The starting design is an antibody Fv modelled against a stress-response A/B barrel domain-containing protein from Suillineae. Its heavy chain (HC) sits on a helical stretch of the target, while its light chain (LC) spans helix and neighbouring strand.

Target: MTIHHIVLLKFKPEVTPEQKQSVKDSIRALPSQIPAIQSIVAGDTLFNHLGHGYDEGVIFLFESVAKLDEYRPHKAHTDYQASSAPYIEDKLIFDIESA

Starting design: VH: EVQLQESGPSLVKPSQTLSLTCSVTGDSVTSDSWSWIRKFPGNKLEYMGYIFSPGITEYHPSLKSRISITRDTSKNQYYLQLNSVTTEDTATYYCASYGGEVWGAGTTVTVSS VL: DIVLTQSPATLSVTPGDSVSLSCRASQSVDAELHWYQQKSHESPRLLIKYARSLESGIPSRFSGSGSGTDFTLSINSVETEDFGMYFCQQDLALPLTFGGGTKLEIK

Predicted complex (target, then binder):
């Protein structure tokens, strides 16, 4: 069983490429800090005609819902949220389970 | 151990500016994100605004025209200014970490003639 | 703004009773819902983060459940020190918002 925690981010219009990169770097650092994360799929967006203005996406993989629950309150995750919040206009979260 | 302490006046006259200080000990004011929160008579809590670790501020939309939050790294403090106060601004004011793990003791401010 | 509606507004109980406090969000907040306690003459104290995660030093009689829009704080066998105000709070979106609170009082 694998939990796919899919997060799409829409940055505020005034956010610079450097600030966007800082957020992306913080996300990519989370697996090394949070053992509950099995792995991530992260990268820059391709051309997304139907992306509805979401600029970035990441998929977190977890072995179980329990591991996802361990991730959420983890200090590294909450620090990431506290530092990135001013750059984010909207988040879309879509979780699925696969075999 | 991180500790927060509010300081400032307990009484402010209508139309004046309310200025409060939050002193941070046990952590650097730039290593976390911080908020100002107030509790009205009747136990309603309201986030007023935040200063995030990168230095960016955000304010509640209803206060945006008259609020300012700043910080001073040399004094390890952050500040609230609320301009043009009315009696409706009478509340207990708290400083707190953004995640809510640490709160000051709160300071009661009355706006009255 | 995401509105959090807490019910009941007041809950009168005898020590030893088990209770549930409700928080409902105007839109989904996923699991980004937290619970605070505020006793008379004290600052708020974080009890539960992310709907279900008990904060260090909080008694195990407290628990949380829910996701999306409907959340519950449960207290198994209320103790005299538990009387006070309880607030839910969301951090999915700015502005961060609190619920209107539930007052837990002695019957």
């Amino acid at each position: 069983m694998t939990i796919h925690h899919i997060v799409l981010l829409k940055f505020k219009p005034e956010v610079t490429p450097e600030q966007k990169q800082s957020v992306k770097d913080s996300i990519r650092a989370l697996p090394s800090q949070i053992p509950a994360i099995q792995s991530i799929v992260a990268g820059d967006t391709l051309f997304n005609h139907l992306g509805h203005g979401y600029d970035e996406g990441v998929i977190f993989l977890f072995e179980s819902v329990a591991k996802l629950d361990e991730y959420r309150p983890h200090k590294a995750h909450t620090d990431y949220q506290a530092s990135s919040a001013p750059y984010i206009e909207d988040k879309l979260i879509f979780d699925i389970e696969s075999a | 151990e991180v500790q927060l302490q509010e300081s400032g006046p307990s009484l402010v006259k209508p139309s004046q500016t309310l200025s409060l200080t939050c002193s941070v000990t046990g952590d650097s004011v730039t290593s976390d994100s911080w908020s100002w929160i107030r509790k009205f008579p009747g136990n309603k809590l309201e986030y007023m605004g935040y200063i995030f670790s990168p230095g960016i501020t955000e304010y509640h939309p209803s206060l945006k025209s008259r609020i300012s939050i700043t910080r001073d790294t040399s004094k390890n403090q952050y500040y609230l200014q609320l301009n043009s106060v009315t009696t409706e601004d009478t509340a207990t004011y708290y400083c707190a970490s953004y995640g809510g793990e640490v709160w000051g003791a709160g300071t009661t401010v009355t706006v009255s003639s | 703004d995401i509105v959090l509606t807490q019910s009941p507004a007041t809950l009168s109980v005898t020590p030893g009773d088990s209770v549930s406090l409700s928080c409902r969000a105007s839109q989904s907040v996923d699991a980004e819902l937290h619970w605070y306690q505020q006793k008379s003459h004290e600052s708020p104290r974080l009890l539960i983060k992310y709907a279900r995660s008990l904060e260090s030093g909080i008694p195990s009689r407290f628990s949380g459940s829910g996701s999306g829009t409907d959340f519950t704080l449960s207290i198994n066998s209320v103790e005299t020190e538990d009387f006070g105000m309880y607030f839910c709070q969301q951090d999915l979106a700015l502005p961060l918002t609190f619920g209107g609170g539930t007052k837990l009082e002695i019957k």

Numbering is sequential along each chain; residues marked HC or LC belong to the antibody, and unmarked ones to the target. All structures and binding effects here are computed, with no experimental measurement behind them.

HC Phe52 and HC Ile56 cover the Ala85–Tyr87 patch, HC Tyr98 rests on Ala82, and HC Glu58 pairs with Lys12. LC Tyr50 lies across Arg72, Pro73, His77 and Thr78, while LC Leu92 meets Lys91 on the strand. Each mutant is compared with the baseline, the best design so far.

## Mutant 1

LC D30G removes an aspartate that pairs with Arg72 and packs on Ile93, but also sits near Asp95. The predicted effect is neutral. Glycine makes no lasting contact, so relief from repulsion by Asp95 may offset the lost salt bridge.

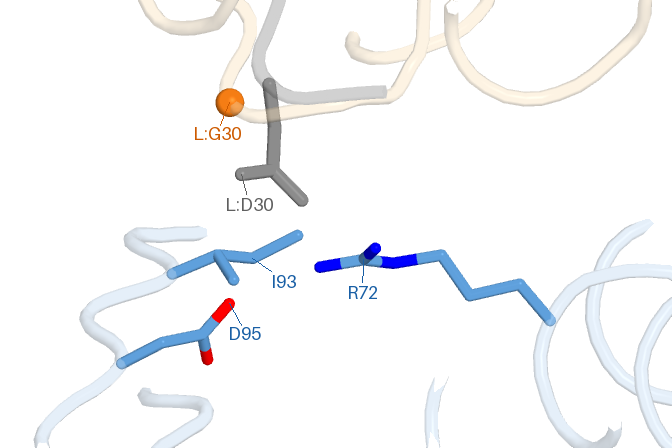
LC D30G beside Arg72, Ile93 and Asp95, with the old side chain gray, the new one orange and target residues blue. Here and below, any dashes link polar atoms that lie close in one sampled model; only those that persist from model to model count as bonds in the text.

## Mutant 2

HC P54H changes a proline that grazes Ser83 and Tyr87. It comes with LC D30L and LC Y50F, the latter removing a hydrogen bond to Gln81. The mutant matches the baseline in silico. HC His54 hydrogen-bonds to the Ser83 backbone, LC Leu30 keeps Ile93, and LC Phe50 preserves the ring's packing. Gains and losses may cancel.

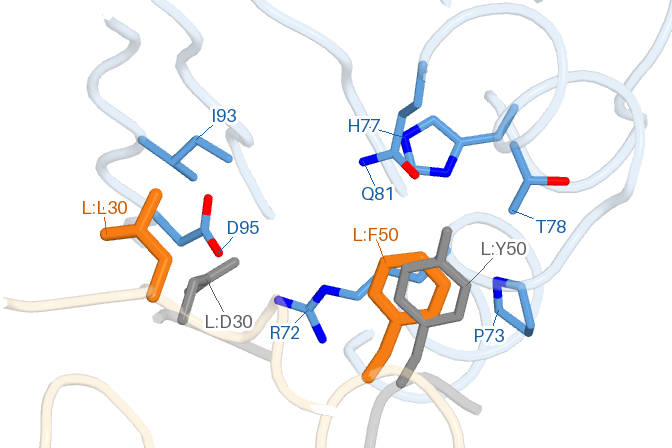
LC Y50F and D30L with Arg72, Pro73, Gln81 and Ile93.

## Mutant 3

HC S33G, F52G and E58R replace, respectively, a hydrogen bond to the Ala82 backbone, a ring on Ala85 and Pro86, and the partner of Lys12. This is a far poorer predicted binder, with no reliable placement on the target. Lost packing and a positive charge facing Lys12 are plausible, but inseparable, causes.

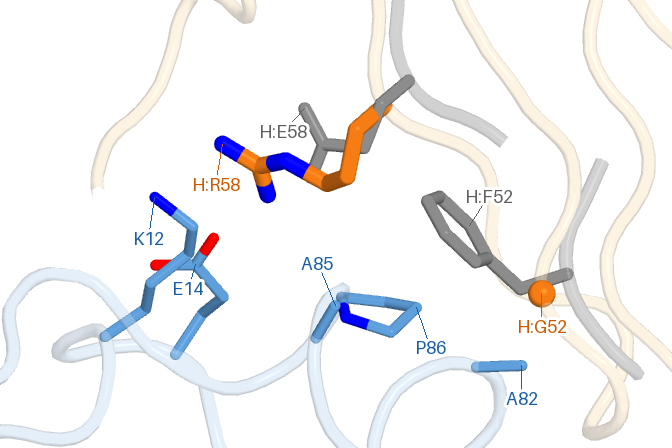
HC E58R and F52G near Lys12, Ala85 and Pro86.

## Mutant 4

HC I56V trims one carbon from a side chain lying on Pro86 and Tyr87. It outperforms the starting design in silico and becomes the baseline. Valine touches the same residues, so the contacts do not explain the gain.

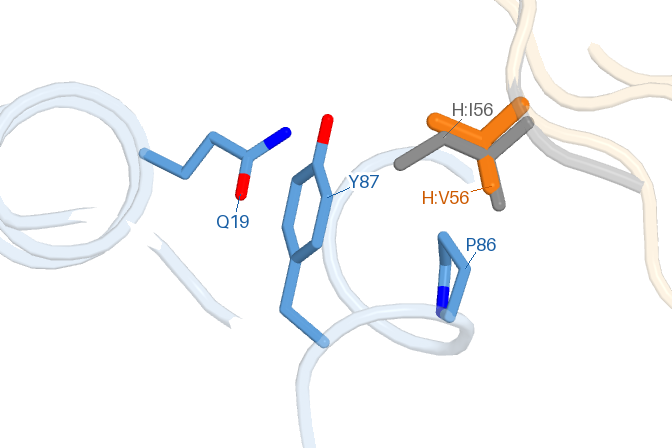
HC I56V against Pro86 and Tyr87.

## Mutant 5

HC G99T and LC A93L alter positions without steady contacts, while LC L92F alters the leucine on Lys91. The predicted effect is positive, and all three are carried forward.

LC Phe92 packs on Lys91 and Ile93 and makes a backbone hydrogen bond to Lys91. LC Leu93 reaches Asp90, and HC Thr99 just brushes Thr78. Elsewhere, LC Leu94 gains Ala85, while HC Ser33 loses its hydrogen bond and HC Val56 leaves Tyr87. Fuller coverage of the strand probably helps, though no single mutation can be credited.

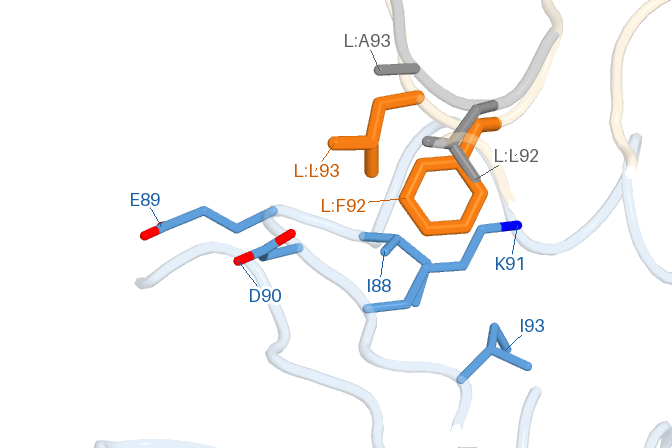
LC L92F and A93L along Asp90, Lys91 and Ile93.

## Mutant 6

HC V56G strips away the side chain on Pro86. Predicted binding is essentially unchanged. That contact disappears, as does the HC Glu58–Lys12 salt bridge, but HC Asp32 pairs with Lys75 and HC Tyr50 hydrogen-bonds to the Ala82 backbone. The heavy chain appears to compensate by shifting.

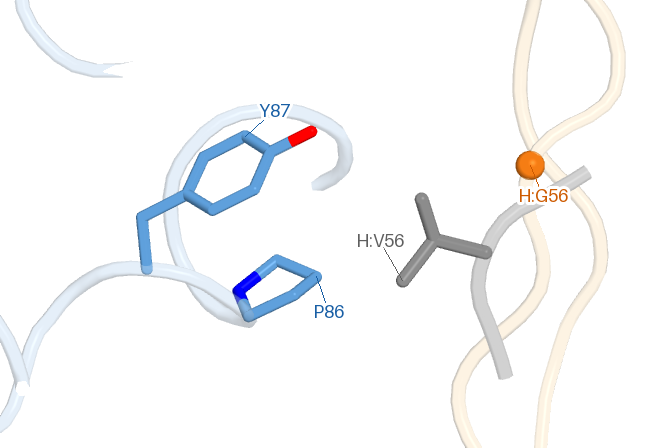
HC V56G beside Pro86 and Tyr87.

## Mutant 7

HC S33F puts a ring where serine now only skims Ala82. In silico, it ties with the baseline. The ring covers Asp79, Ala82 and Ser83, but HC Phe52 loses Ala82 and Ala85, and HC Val56 loses Pro86, suggesting that packing is merely exchanged.

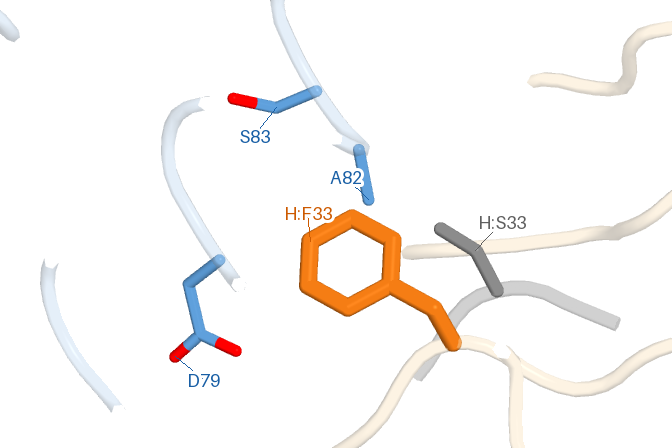
HC S33F with Asp79, Ala82 and Ser83.

## Mutant 8

HC S53K adds charge at a position with no regular target contact. The predicted effect is negligible. The lysine forms a salt bridge with Asp79 but also approaches Lys75, so attraction and repulsion may balance.

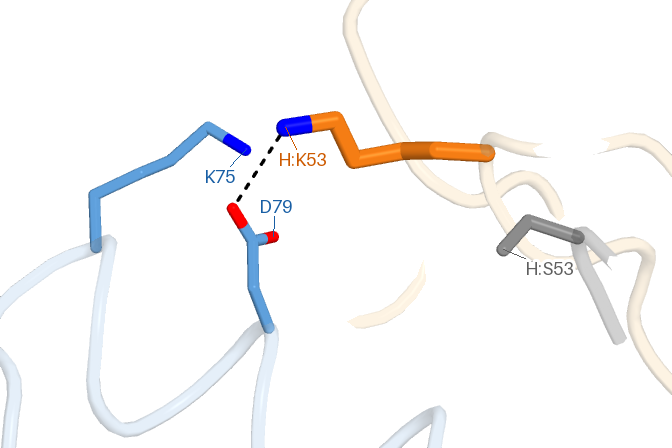
HC S53K near Lys75 and Asp79.

## Mutant 9

HC V56I, HC Y98M and LC F92Y change the residues on Pro86, Ala82 and the Lys91–Ile93 pair, respectively. The combination underperforms in silico. HC Ile56 regains Tyr87 and LC Tyr92 adds a hydrogen bond to the Lys91 backbone, but HC Met98 scarcely reaches Ala82. Losing that aromatic cover may be the cost, although the other mutations are not cleared.

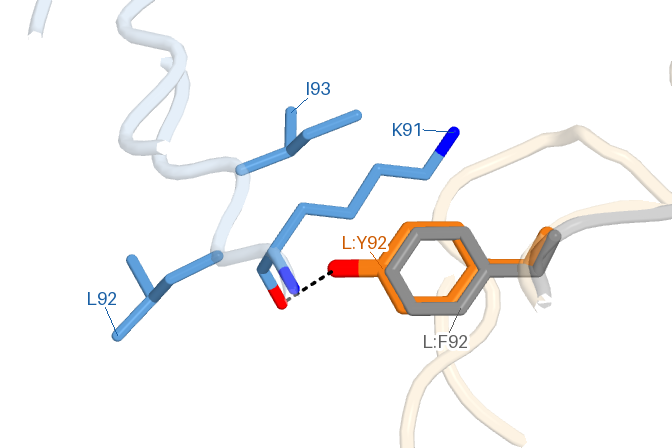
LC F92Y beside Lys91, Leu92 and Ile93.

## Mutant 10

LC S53I enlarges a serine resting on Pro73. The mutant is neither a better nor a poorer predicted binder. Isoleucine also reaches Asp69, while LC Tyr50 gives up packing on Gln81 and gains a hydrogen bond to the Arg72 backbone. Nonpolar bulk probably earns little beside an aspartate.

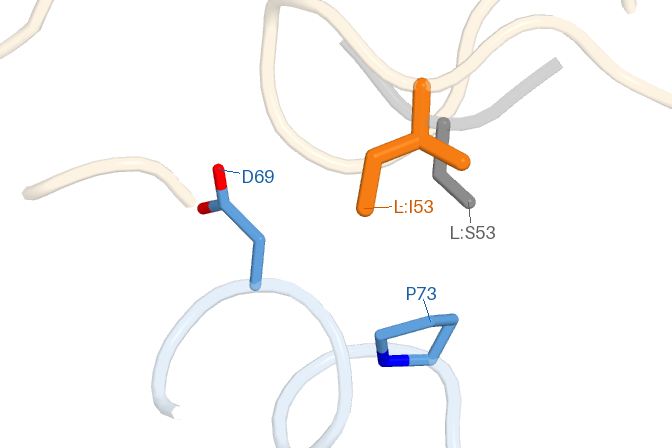
LC S53I with Asp69 and Pro73.

## Mutant 11

HC V56I, now alone, lengthens the valine on Pro86. Its predicted effect is neutral, even though Tyr87 is contacted again. Valine's earlier advantage thus does not recur in this background, and this mutation is unlikely to explain mutant 9 by itself.

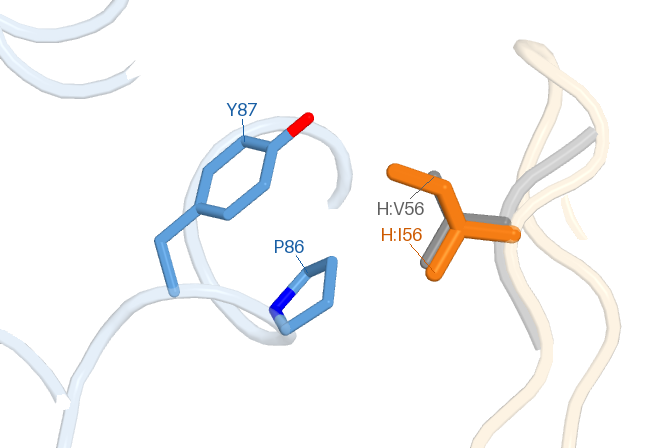
HC V56I next to Pro86 and Tyr87.

## Mutant 12

LC D30S neutralizes the aspartate near Arg72, Ile93 and Asp95. It performs on a par with the baseline in silico. Serine retains only Ile93, and LC Ser53 slips off Pro73. As with glycine, an attraction and a repulsion vanish together and may cancel.

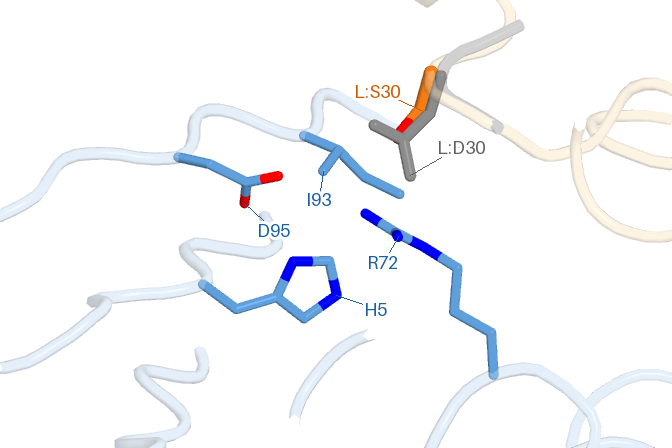
LC D30S among Arg72, Ile93 and Asp95.

## Mutant 13

HC S33D, HC F52E and LC L94D put acids in place of the serine near Ala82, the ring on Ala82, Ala85 and Pro86, and the leucine on Ala85. The predicted effect is strongly negative, and no dependable pose emerges. This nonpolar patch likely offers nothing to repay stripping water from carboxylates.

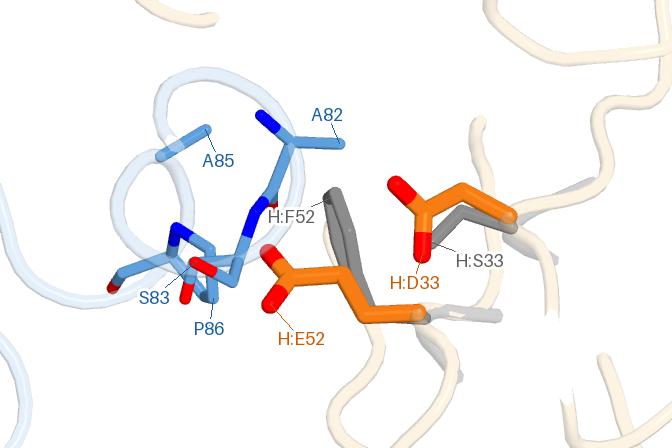
HC F52E and S33D overlaid on the baseline pose, near Ala82, Ala85 and Pro86.

## Mutant 14

HC E58L removes the partner of Lys12 and LC D30Q that of Arg72, while LC E32K reverses a glutamate that hydrogen-bonds to Gln81 and now pairs with Lys91. The mutant underperforms severely in silico, and its position on the target is uncertain. The salt bridges to Lys12 and Arg72 have each been lost before without harm, so suspicion falls on a lysine facing Lys91, or on the combined losses.

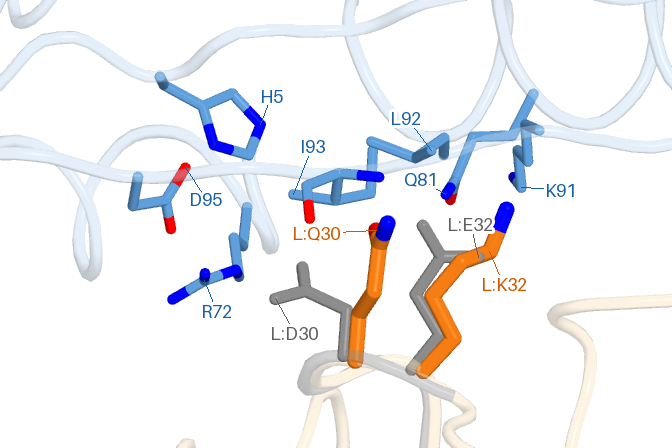
LC D30Q and E32K overlaid on the baseline pose, near Arg72, Gln81 and Lys91.

## Mutant 15

LC D30L, E32W and F92Y change the aspartate at Arg72, the glutamate at Gln81 and Lys91, and the ring on Lys91 and Ile93. The result is a much poorer predicted binder. LC Trp32 packs on Gln81 and Ile93 but makes neither of the glutamate's polar interactions. LC Leu30 touches Ile93, while LC Tyr92 leaves it and adds a hydrogen bond to the Lys91 backbone. Losing the glutamate is a likely cause, though the tyrosine also appears in mutant 9.

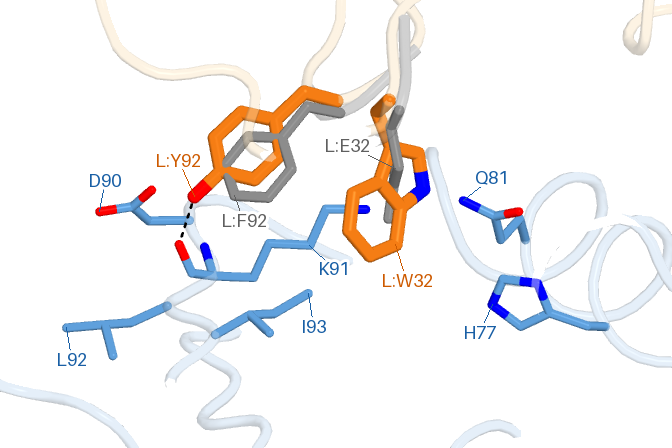
LC E32W and F92Y around Gln81, Lys91 and Ile93.

## Mutant 16

LC S53G deletes the small side chain on Pro73. No real change is predicted. The contact goes, and since isoleucine is also neutral here, the position probably contributes little.

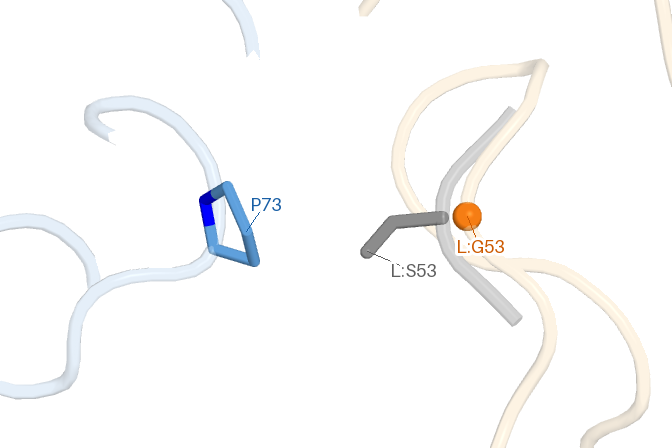
LC S53G beside Pro73.

## Mutant 17

LC Y50T replaces the ring spanning Arg72, Pro73, Thr78 and Gln81, while LC L93Q and L94S replace the leucines on Asp90 and Ala85. The predicted effect is negative. LC Thr50 keeps only Arg72 and Pro73, LC Gln93 grazes Glu89 and Asp90, and LC Ser94 loses contact. The heavy chain also rearranges. Reduced light-chain packing is the probable cause, with individual shares unknown.

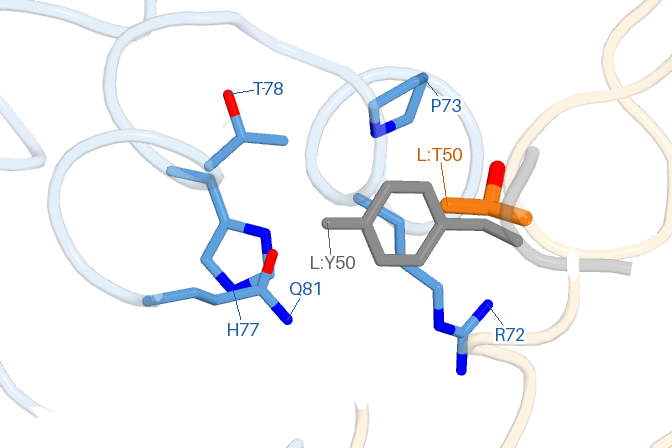
LC Y50T with Arg72, Pro73, Thr78 and Gln81.

## The resulting design

Mutant 5 is the best overall, carrying HC I56V, HC G99T, LC L92F and LC A93L. It is a far better predicted binder than the starting design, with a confidently modelled interface.

Final design: VH: EVQLQESGPSLVKPSQTLSLTCSVTGDSVTSDSWSWIRKFPGNKLEYMGYIFSPGVTEYHPSLKSRISITRDTSKNQYYLQLNSVTTEDTATYYCASYTGEVWGAGTTVTVSS VL: DIVLTQSPATLSVTPGDSVSLSCRASQSVDAELHWYQQKSHESPRLLIKYARSLESGIPSRFSGSGSGTDFTLSINSVETEDFGMYFCQQDFLLPLTFGGGTKLEIK

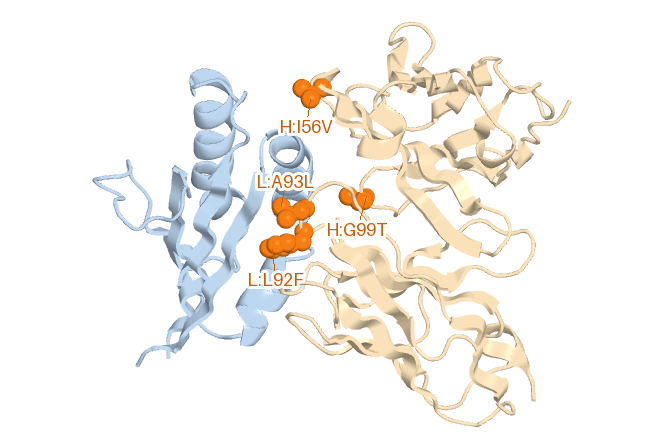
The final complex, with the target pale blue, the binder pale orange and side chains that differ from the start as orange spheres.

## What the target wants

The predictions favor nonpolar cover on Ala82, Ala85 and Pro86, supplied by aromatic HC Phe52 and HC Tyr98 and by LC Leu94. They also favor a ring at LC 50 across Arg72 to Gln81, and hydrophobic LC Phe92 and LC Leu93 along the Asp90–Ile93 strand. An acid at LC 32, serving Gln81 and Lys91, looks worth keeping. These preferences all rest on combined mutations.

LC 30, LC 53, HC 33, HC 53 and, in the final background, HC 56 tolerate the single mutations tried, and extra contacts there bring no predicted gain. The predictions argue against acids on the nonpolar patch, positive charges facing Lys12 or Lys91, and shrinking several packing side chains at once.